Our starting design is an antibody Fv, modelled against an Ig-like domain-containing protein from Pancrustacea. It sits across several of the target's strands and the neighbouring loops, with CDR-H1 supplying much of the contact.

Here is the target: MRCNSVLDSPTCAPNQTRVHGVAKQEKANISCTVEANPPEVHFRWTFNNSAETVDVAPAHIGRGLMAPRTSTLSYTPMTEHDYGTLLCWASNRIGGQRHPCVFHIIAAGECILRRK

And here is the starting design: VH: DVQLQESGPSLVKPSQTLSLTCSVTGDSIKPYRWSWIRKFPGNRLEYMGYVDYKDNTNYNPSLKSRISITRDTSKNQYYLDLNSVTTEDTATYYCANTSKKYWGQGTLVTVSA VL: DIVLTQSPATLSVTPGNSVSLSCRASQSIKDSLHWYQQKSHESPRLLIKFANILLSGIPSRFSGSGSGTDFTLSINSVETEDFGMYFCQQVREFPHTFGGGTKLEIK

Predicted structure:
Amino acid sequence: MRCNSVLDSPTCAPNQTRVHGVAKQEKANISCTVEANPPEVHFRWTFNNSAETVDVAPAHIGRGLMAPRTSTLSYTPMTEHDYGTLLCWASNRIGGQRHPCVFHIIAAGECILRRK
Amino acid sequence: DVQLQESGPSLVKPSQTLSLTCSVTGDSIKPYRWSWIRKFPGNRLEYMGYVDYKDNTNYNPSLKSRISITRDTSKNQYYLDLNSVTTEDTATYYCANTSKKYWGQGTLVTVSA
Amino acid sequence: DIVLTQSPATLSVTPGNSVSLSCRASQSIKDSLHWYQQKSHESPRLLIKFANILLSGIPSRFSGSGSGTDFTLSINSVETEDFGMYFCQQVREFPHTFGGGTKLEIK
């Protein structure tokens, strides 16, 4: 149940993992959660590197059991050009996010959080 | 279907500002980088610059003091302003997505007295 | 700025034959090269990105190769719709400069 009665376009939820260390050819799940009223949201993902901004194909977006207002992307970097930022854009019937949720994808060995 | 359409004057006098609009239909301009590219007589292409989702810009140094690229997401449009033009700015101007997947048809702008 | 030199300036070919178009960079750009086709009275069309990645919807007769400073666009069994201008573009450092183009024309 949401206690927020104000209708507005979605915004990024706080306290999300924003930096993901991923080795080439290894899959990572990148989750994006937003606050939204109405809570029914549609997600899209784009990817940025130094040369281009591209859409992430829908096939990489999870369709199983999902937390509310959450999209999970299955991301596998294959080349150096696949390291950069993933952008999560949510919309509801009021409108789309003014600012996207930003997730940094860095090469394995650049992030100490990868200690497994 | 995504479509890009350039609009603006086809003739501009020297020393004036060339102002062009790119109107985008079929998708939002918000999440992408949006570029201006021009083709001179003689088939030489020049990358002029882009504006990104944060309204950050990057301009070709040869144009840096004269160029401005802006956007209006509520109109789904982005713009080129090129100051102090000379006859050497005569070219066909294209708007394009940063991945170059979508291009406008191009508009010829002639700079002449 | 990084200079891209395309050769030859004009390439004449009989449909059905194969061709290779060259692009040489003034310094290493690793694999950061794109290839475009531009037909008369049309806008450029992106064919290949990052030297060898063929875009969706582009015929498989197109392919790209090379790295560093020397790059090649290959067209196997040229078809009549392939005639036009071909440009390379480097995306290693801004400004993302273009080559001078190669005109592919019917022999």

Every structure and outcome we'll discuss is computed, with binding judged from predicted complexes rather than measured. Numbering runs sequentially along each chain.

In VH, Asp27 forms a salt bridge with target Arg44. Lys30 and Pro31 lie against target Trp89, and the lysine also hydrogen-bonds to the backbone of target Gln97. VH Tyr32 hydrogen-bonds to target Arg44 and Asp55, VH Arg33 bonds to the backbone of target Asn49 and Ser50, and VH Tyr53 covers target Leu87, Trp89 and Pro100. In VL, Asp31, Lys49, Phe50 and Val91 gather around target Ala51, Glu52 and His81. Each new design is built on the best so far, which we'll call the working design.

We begin with VH Y32I. Once it is made, the binder is predicted to grip far more loosely. Isoleucine has no hydroxyl to keep the bonds to target Arg44 and Asp55, but the complex cannot be placed reliably, so that explanation is tentative.

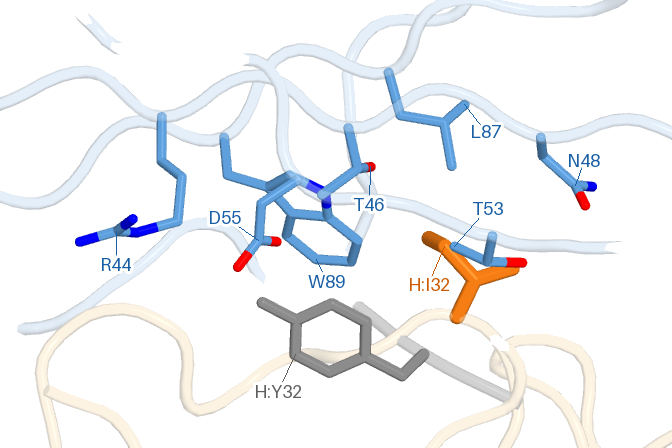
VH Y32I near target Arg44, Thr53 and Asp55, with the old side chain gray, the new one orange and target residues blue. The close-ups each come from a single predicted structure, whose polar contacts are dashed; the text goes by what most predictions agree on, which may be fewer bonds.

With VH K30N, Y32E, T98H and S99I, the modelled binder appears to bind far less tightly. It finds no dependable position. Glutamate in place of the tyrosine might be repelled by target Asp55, though any of the four could be responsible.

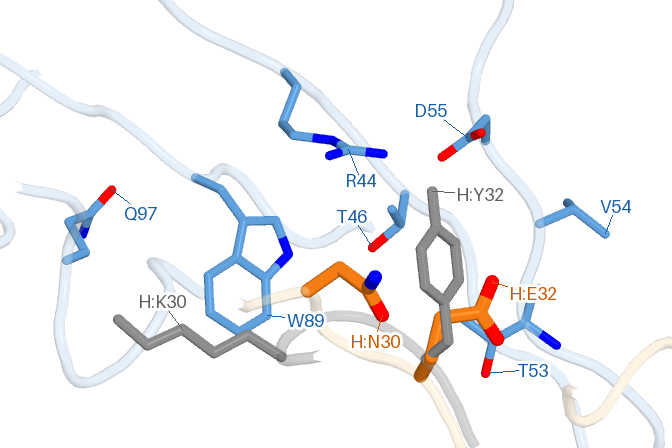
VH Y32E and K30N, laid onto the earlier design's pose, near target Arg44, Asp55 and Trp89.

Next we examine VH D27L, R33K, Y53L and K101R, and the predicted result is a large loss. These mutations replace the acid that paired with target Arg44, the arginine that held the target's backbone and the ring over target Trp89. The new pose is uncertain, and we cannot apportion blame.

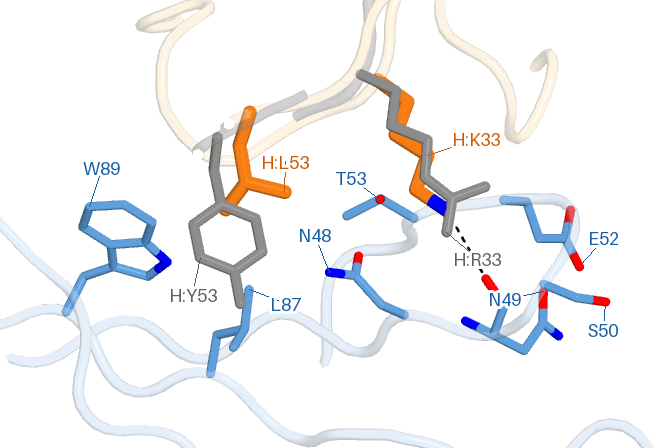
VH R33K and Y53L near target Asn49, Ser50, Leu87 and Trp89.

The VH R33D design's predicted affinity sinks far below the working design's. Arginine can donate hydrogen bonds to the backbone at target Asn49 and Ser50. Aspartate is short, cannot donate them, and would bring negative charge near target Glu52. That is a plausible cause, without a trustworthy pose to confirm it.

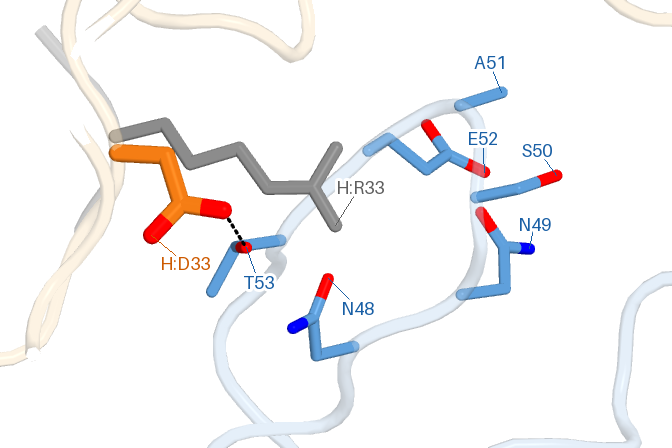
VH R33D beside target Asn49, Ser50 and Glu52.

The design with VH Y32L, R33K and S99R is a far weaker binder in the prediction. Leucine rests on target Thr53, giving up the tyrosine's hydrogen bonds. Lysine bonds to target Asn48 and the Asn49 backbone but misses Ser50, and the new arginine lies against target Val54. Their effects are entangled, and we stay with the starting design.

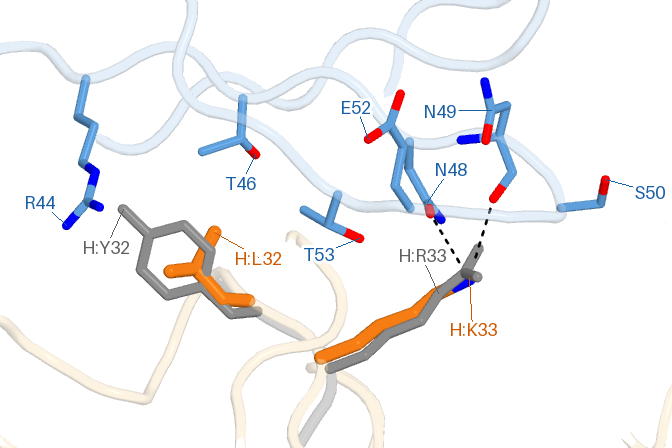
VH R33K and Y32L near target Asn48, Asn49, Ser50 and Thr53.

Combining VH K30I and P31F with VL I53E is predicted to help binding. VH Ile30 stays on target Trp89, although the bond to target Gln97 goes. VH Phe31 touches both target Trp89 and Arg44, where proline lay against the tryptophan alone. VL position 53 has no lasting contact before or after. More nonpolar cover around the tryptophan may explain the gain, but no mutation is isolated. All three enter the working design.

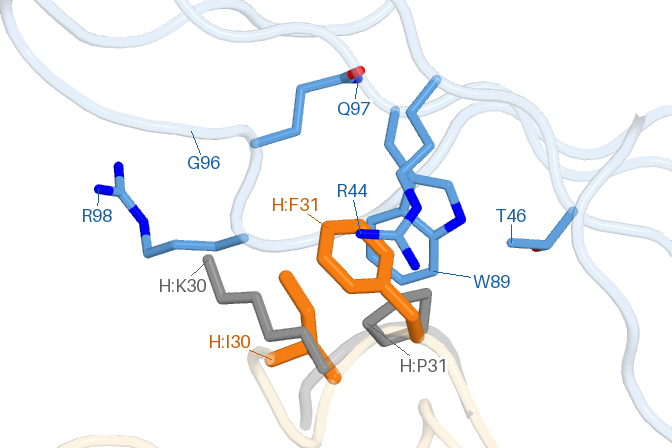
VH P31F and K30I around target Arg44, Trp89 and Gln97.

Once VH Y32L is made by itself, the binder is expected to grip more tightly than the working design. Leucine gives up the hydrogen bonds to target Arg44 and Asp55 and keeps the contact with target Thr53. VH Arg33 now leans on that threonine too, while VL Lys49 loses its packing against target Glu52. So those hydrogen bonds seem dispensable here. Isoleucine's earlier failure may reflect its different branching, or the different neighbours it had. We keep the leucine.

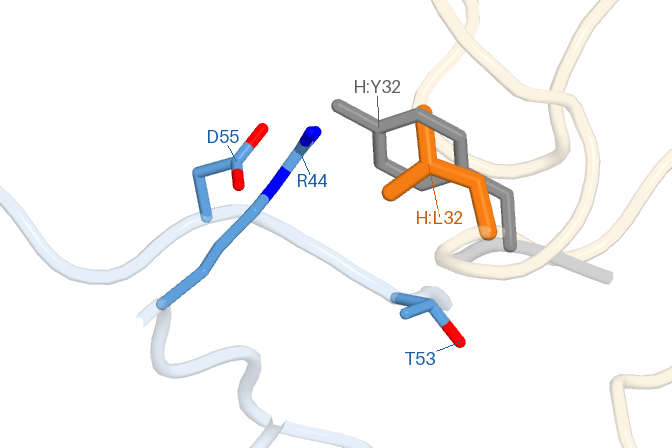
VH Y32L with target Arg44, Thr53 and Asp55.

With VH T98N, the binder appears to bind less tightly in the model. Threonine was hydrogen-bonded to the backbone of target Thr53, whereas asparagine only grazes that stretch. VH Arg33 and Ser99 also lose contacts with target Glu52, suggesting the disturbance spreads.

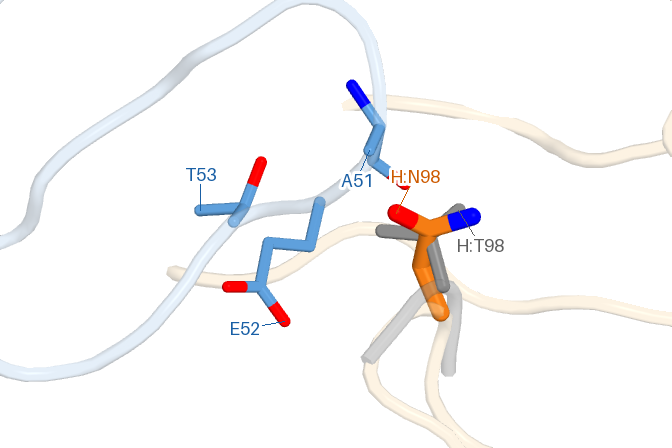
VH T98N beside target Ala51, Glu52 and Thr53.

When we examine binding for VL F94H, the computed result is rough parity with the working design. Phenylalanine had no persistent contact, and histidine merely brushes target Ser50, so little seems at stake. The phenylalanine stays.

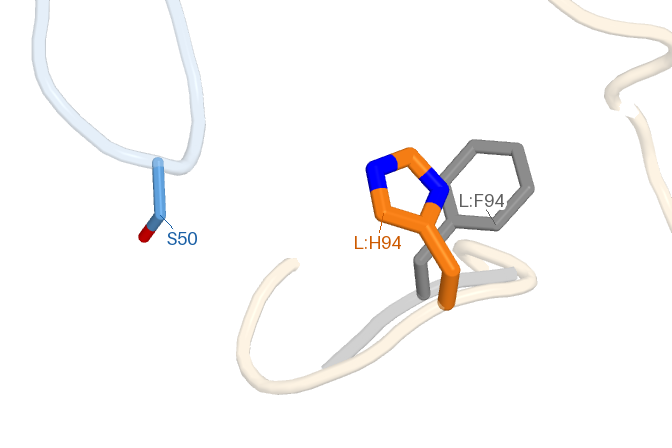
VL F94H near target Ser50.

The VH D55G design's predicted affinity stays about level. Neither residue holds on to the target. Elsewhere, VH Arg33 trades contacts at target Glu52 and Thr53 for bonds to target Asn48 and Ser50, and VH Thr98 loses its backbone bond. These shifts may cancel, and the mutation is not adopted here.

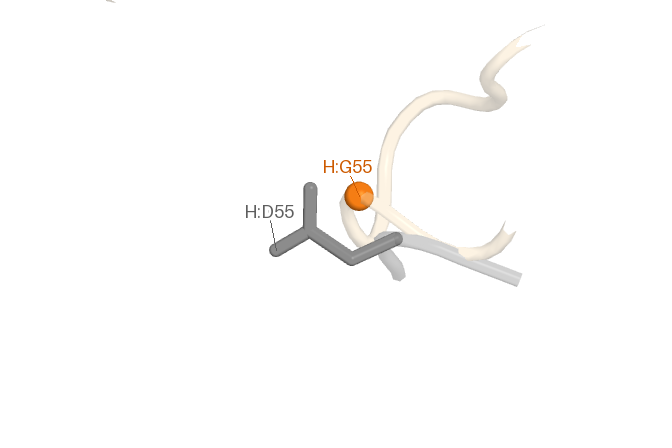
VH D55G, with no target residue close enough to draw.

The VH K101Q design is a far weaker binder by prediction. Neither lysine nor glutamine makes steady contact, so the effect looks indirect. VH Arg33 loses its hold on target Glu52, and the bond to the target's Thr53 backbone passes from VH Thr98 to Ser99, while VH Lys100 gains a salt bridge with target Asp55. These exchanges don't readily explain so large a drop.

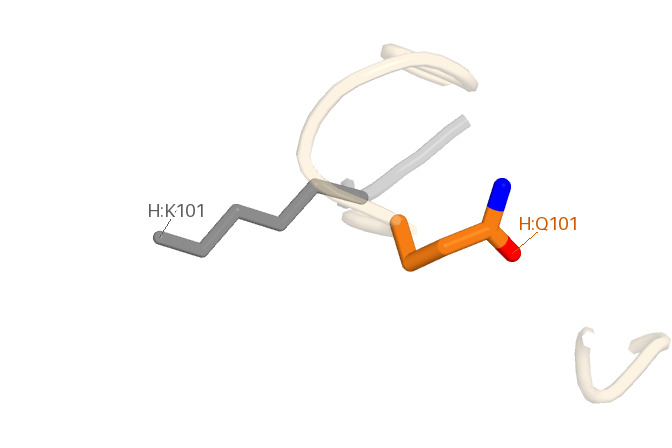
VH K101Q, with no target residue near enough to show.

Together, VL D31L, K49N and E93D hurt predicted binding. Leucine loses the aspartate's hydrogen bond and packing with target His81, and asparagine cannot replace the salt bridge to target Glu52. VL position 93 stays out of steady contact. VL Glu53 picks up a bond to target His81, and a like charge near target Glu80 is removed, but apparently that is too little compensation.

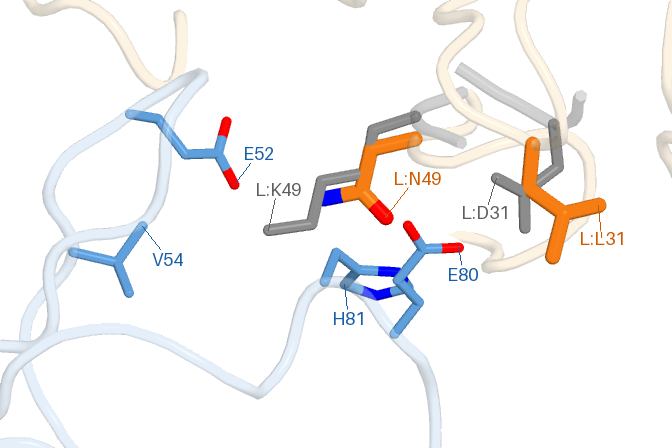
VL D31L and K49N near target Glu52, Glu80 and His81.

Once VH L32Y and T98P are made along with VL L55I, the binder is predicted to grip more loosely. Tyrosine recovers its bonds to target Arg44 and Asp55. However, proline drops the backbone bond to target Thr53, and VH Arg33 loses bonds to target Glu52 and Thr53. VL position 55 engages nothing steadily. Restoring hydrogen bonds at one site evidently need not improve the whole interface.

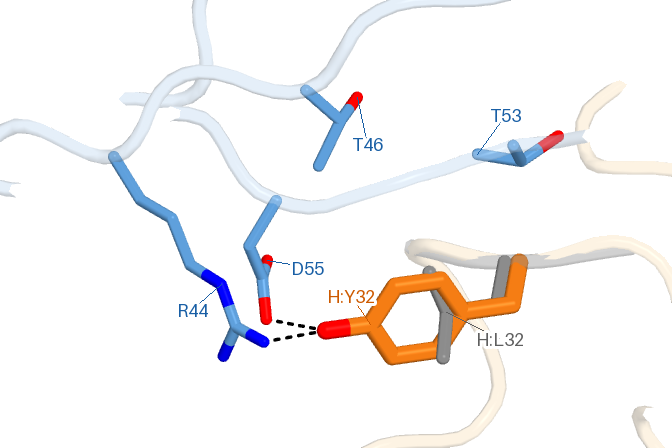
VH L32Y with target Arg44, Thr53 and Asp55.

With VH D55G, T98P and K101Q plus VL H96F, the modelled binder appears to bind more tightly. VL Phe96 settles against target Ala51, which histidine hardly reached. None of the three new VH residues makes lasting contact, but VH Ile30 gains target Arg98, and VH Arg33 shifts its bonds from target Glu52 and Thr53 to Asn48 and Ser50. Covering the alanine's methyl group is an attractive explanation, though untested alone. Notice that K101Q did badly by itself, so context seems to matter. All four join the working design.

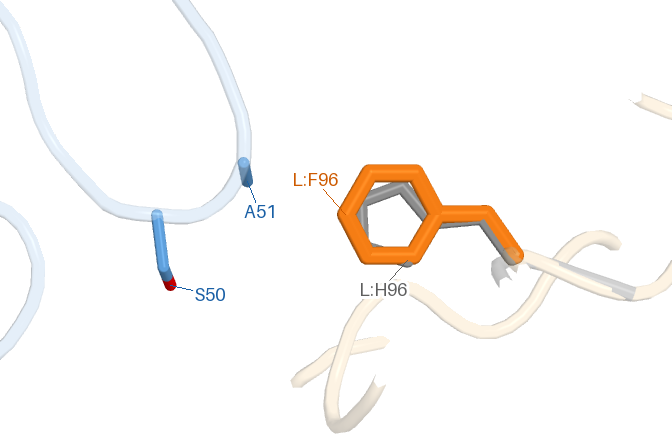
VL H96F beside target Ser50 and Ala51.

We then examine VH R33E with VL K30Y, E53T and R92H, and the computed result is a large loss of binding. No reliable pose emerges. The three VL residues had little or no contact, whereas VH Arg33 bonded to target Asn48 and the backbone from Asn49 to Ala51. Its charge reversal beside target Glu52 is the natural suspect, echoing R33D.

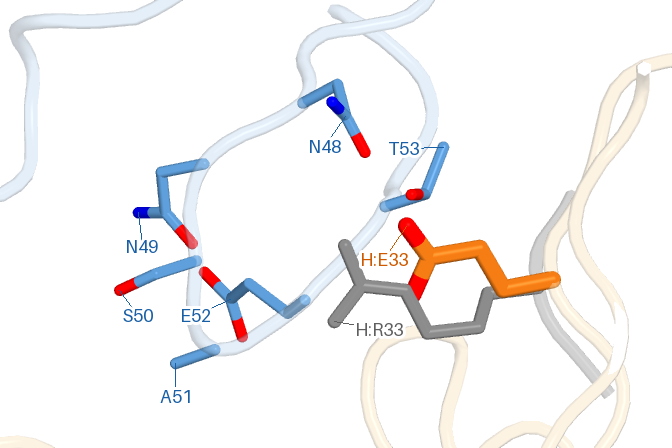
VH R33E, laid onto the earlier design's pose, beside target Asn48 through Thr53.

For VH D27G and L32N with VL S32D, predicted affinity falls far below the working design's. Glycine removes the partner of target Arg44, asparagine replaces the leucine on target Thr53 and Val54, and aspartate adds charge where serine skimmed target His81. The complex is too uncertain to tell which matters most.

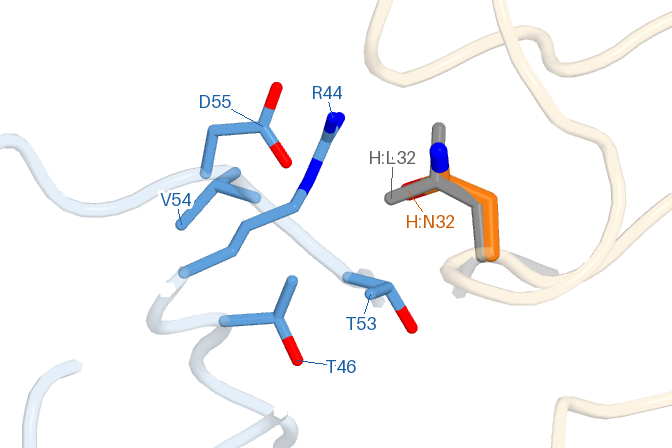
VH L32N near target Thr53, Val54 and Asp55.

The design with VH I30N and L32N and VL F96H is expected to be a far weaker binder. VH Asn30 scarcely reaches target Trp89, where isoleucine covered both it and target Arg98. VH Asn32 keeps target Thr53 and bonds to target Asp55, but loses Val54. VL His96 still meets target Ala51. Meanwhile VH Arg33 sheds several bonds, and VH Asp27 and Lys100 come close to like charges. These polar replacements seem, collectively, to unsettle the fit.

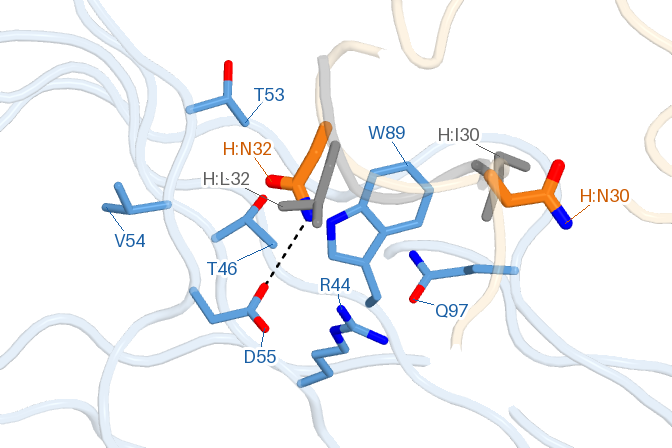
VH L32N and I30N near target Thr53, Asp55 and Trp89.

Making VH L32Y and K54A with VL N52S and L55I hurts predicted binding greatly. Only the tyrosine makes steady contact, again bonding to target Arg44 and Asp55 while losing leucine's contact with target Val54. VH Arg33 loses contacts with target Asn48 and Glu52, and VH Ser99 loses its bond to that glutamate. Perhaps the larger ring displaces its neighbours, though the other mutations may contribute.

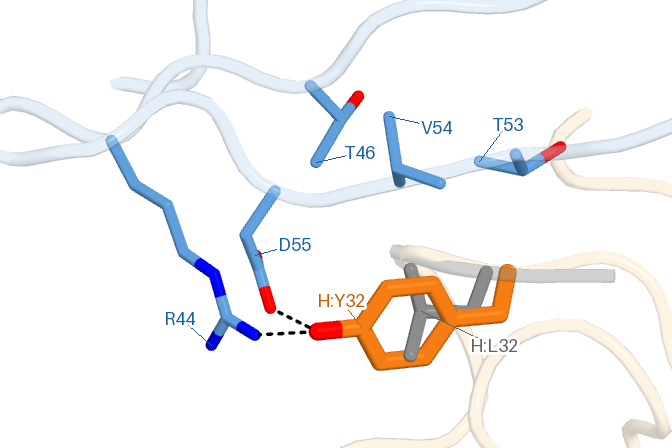
VH L32Y among target Arg44, Thr53, Val54 and Asp55.

The best design overall therefore carries VH K30I, P31F, Y32L, D55G, T98P and K101Q, with VL I53E and H96F. It is predicted to bind far better than the start, with a confidently modelled interface.

Here is its sequence: VH: DVQLQESGPSLVKPSQTLSLTCSVTGDSIIFLRWSWIRKFPGNRLEYMGYVDYKGNTNYNPSLKSRISITRDTSKNQYYLDLNSVTTEDTATYYCANPSKQYWGQGTLVTVSA VL: DIVLTQSPATLSVTPGNSVSLSCRASQSIKDSLHWYQQKSHESPRLLIKFANELLSGIPSRFSGSGSGTDFTLSINSVETEDFGMYFCQQVREFPFTFGGGTKLEIK

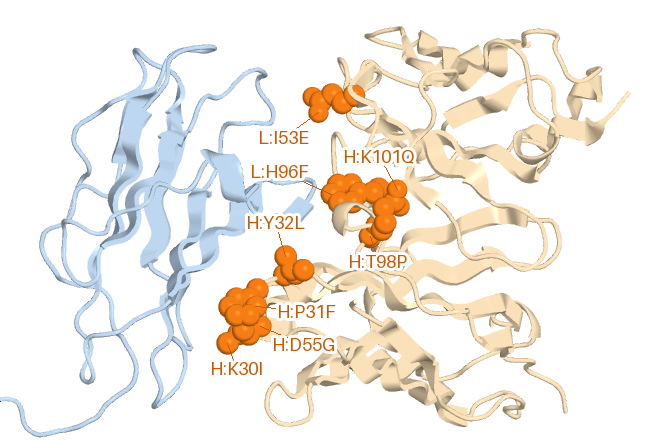
The whole final complex, with the target pale blue, the binder pale orange and side chains that differ from the start as orange spheres.

So what does this target want? The predictions favor nonpolar cover over its Trp89, supplied by VH Ile30, Phe31 and Tyr53. Alongside those residues, they favor leucine at VH position 32, against target Thr53 and Val54. They favor arginine at VH position 33, donating hydrogen bonds along target Asn48 to Ala51, and hydrophobic side chains around that alanine from VL Phe50, Val91 and Phe96.

Around these patches, the favored design matches polar partners: VH Asp27 with target Arg44, VH Lys100 with target Asp55, VL Lys49 and VH Ser99 with target Glu52, and VL Asp31 with target His81. None of these was varied alone, so their individual worth is uncertain.

The predictions discourage acids at VH position 33 and asparagine at VH position 98. Combinations that put asparagine at VH position 30 or 32, return to VH Tyr32 or remove the salt bridges also fare poorly. And they favor judging each mutation in context, since one that hurts alone can still belong to a better design.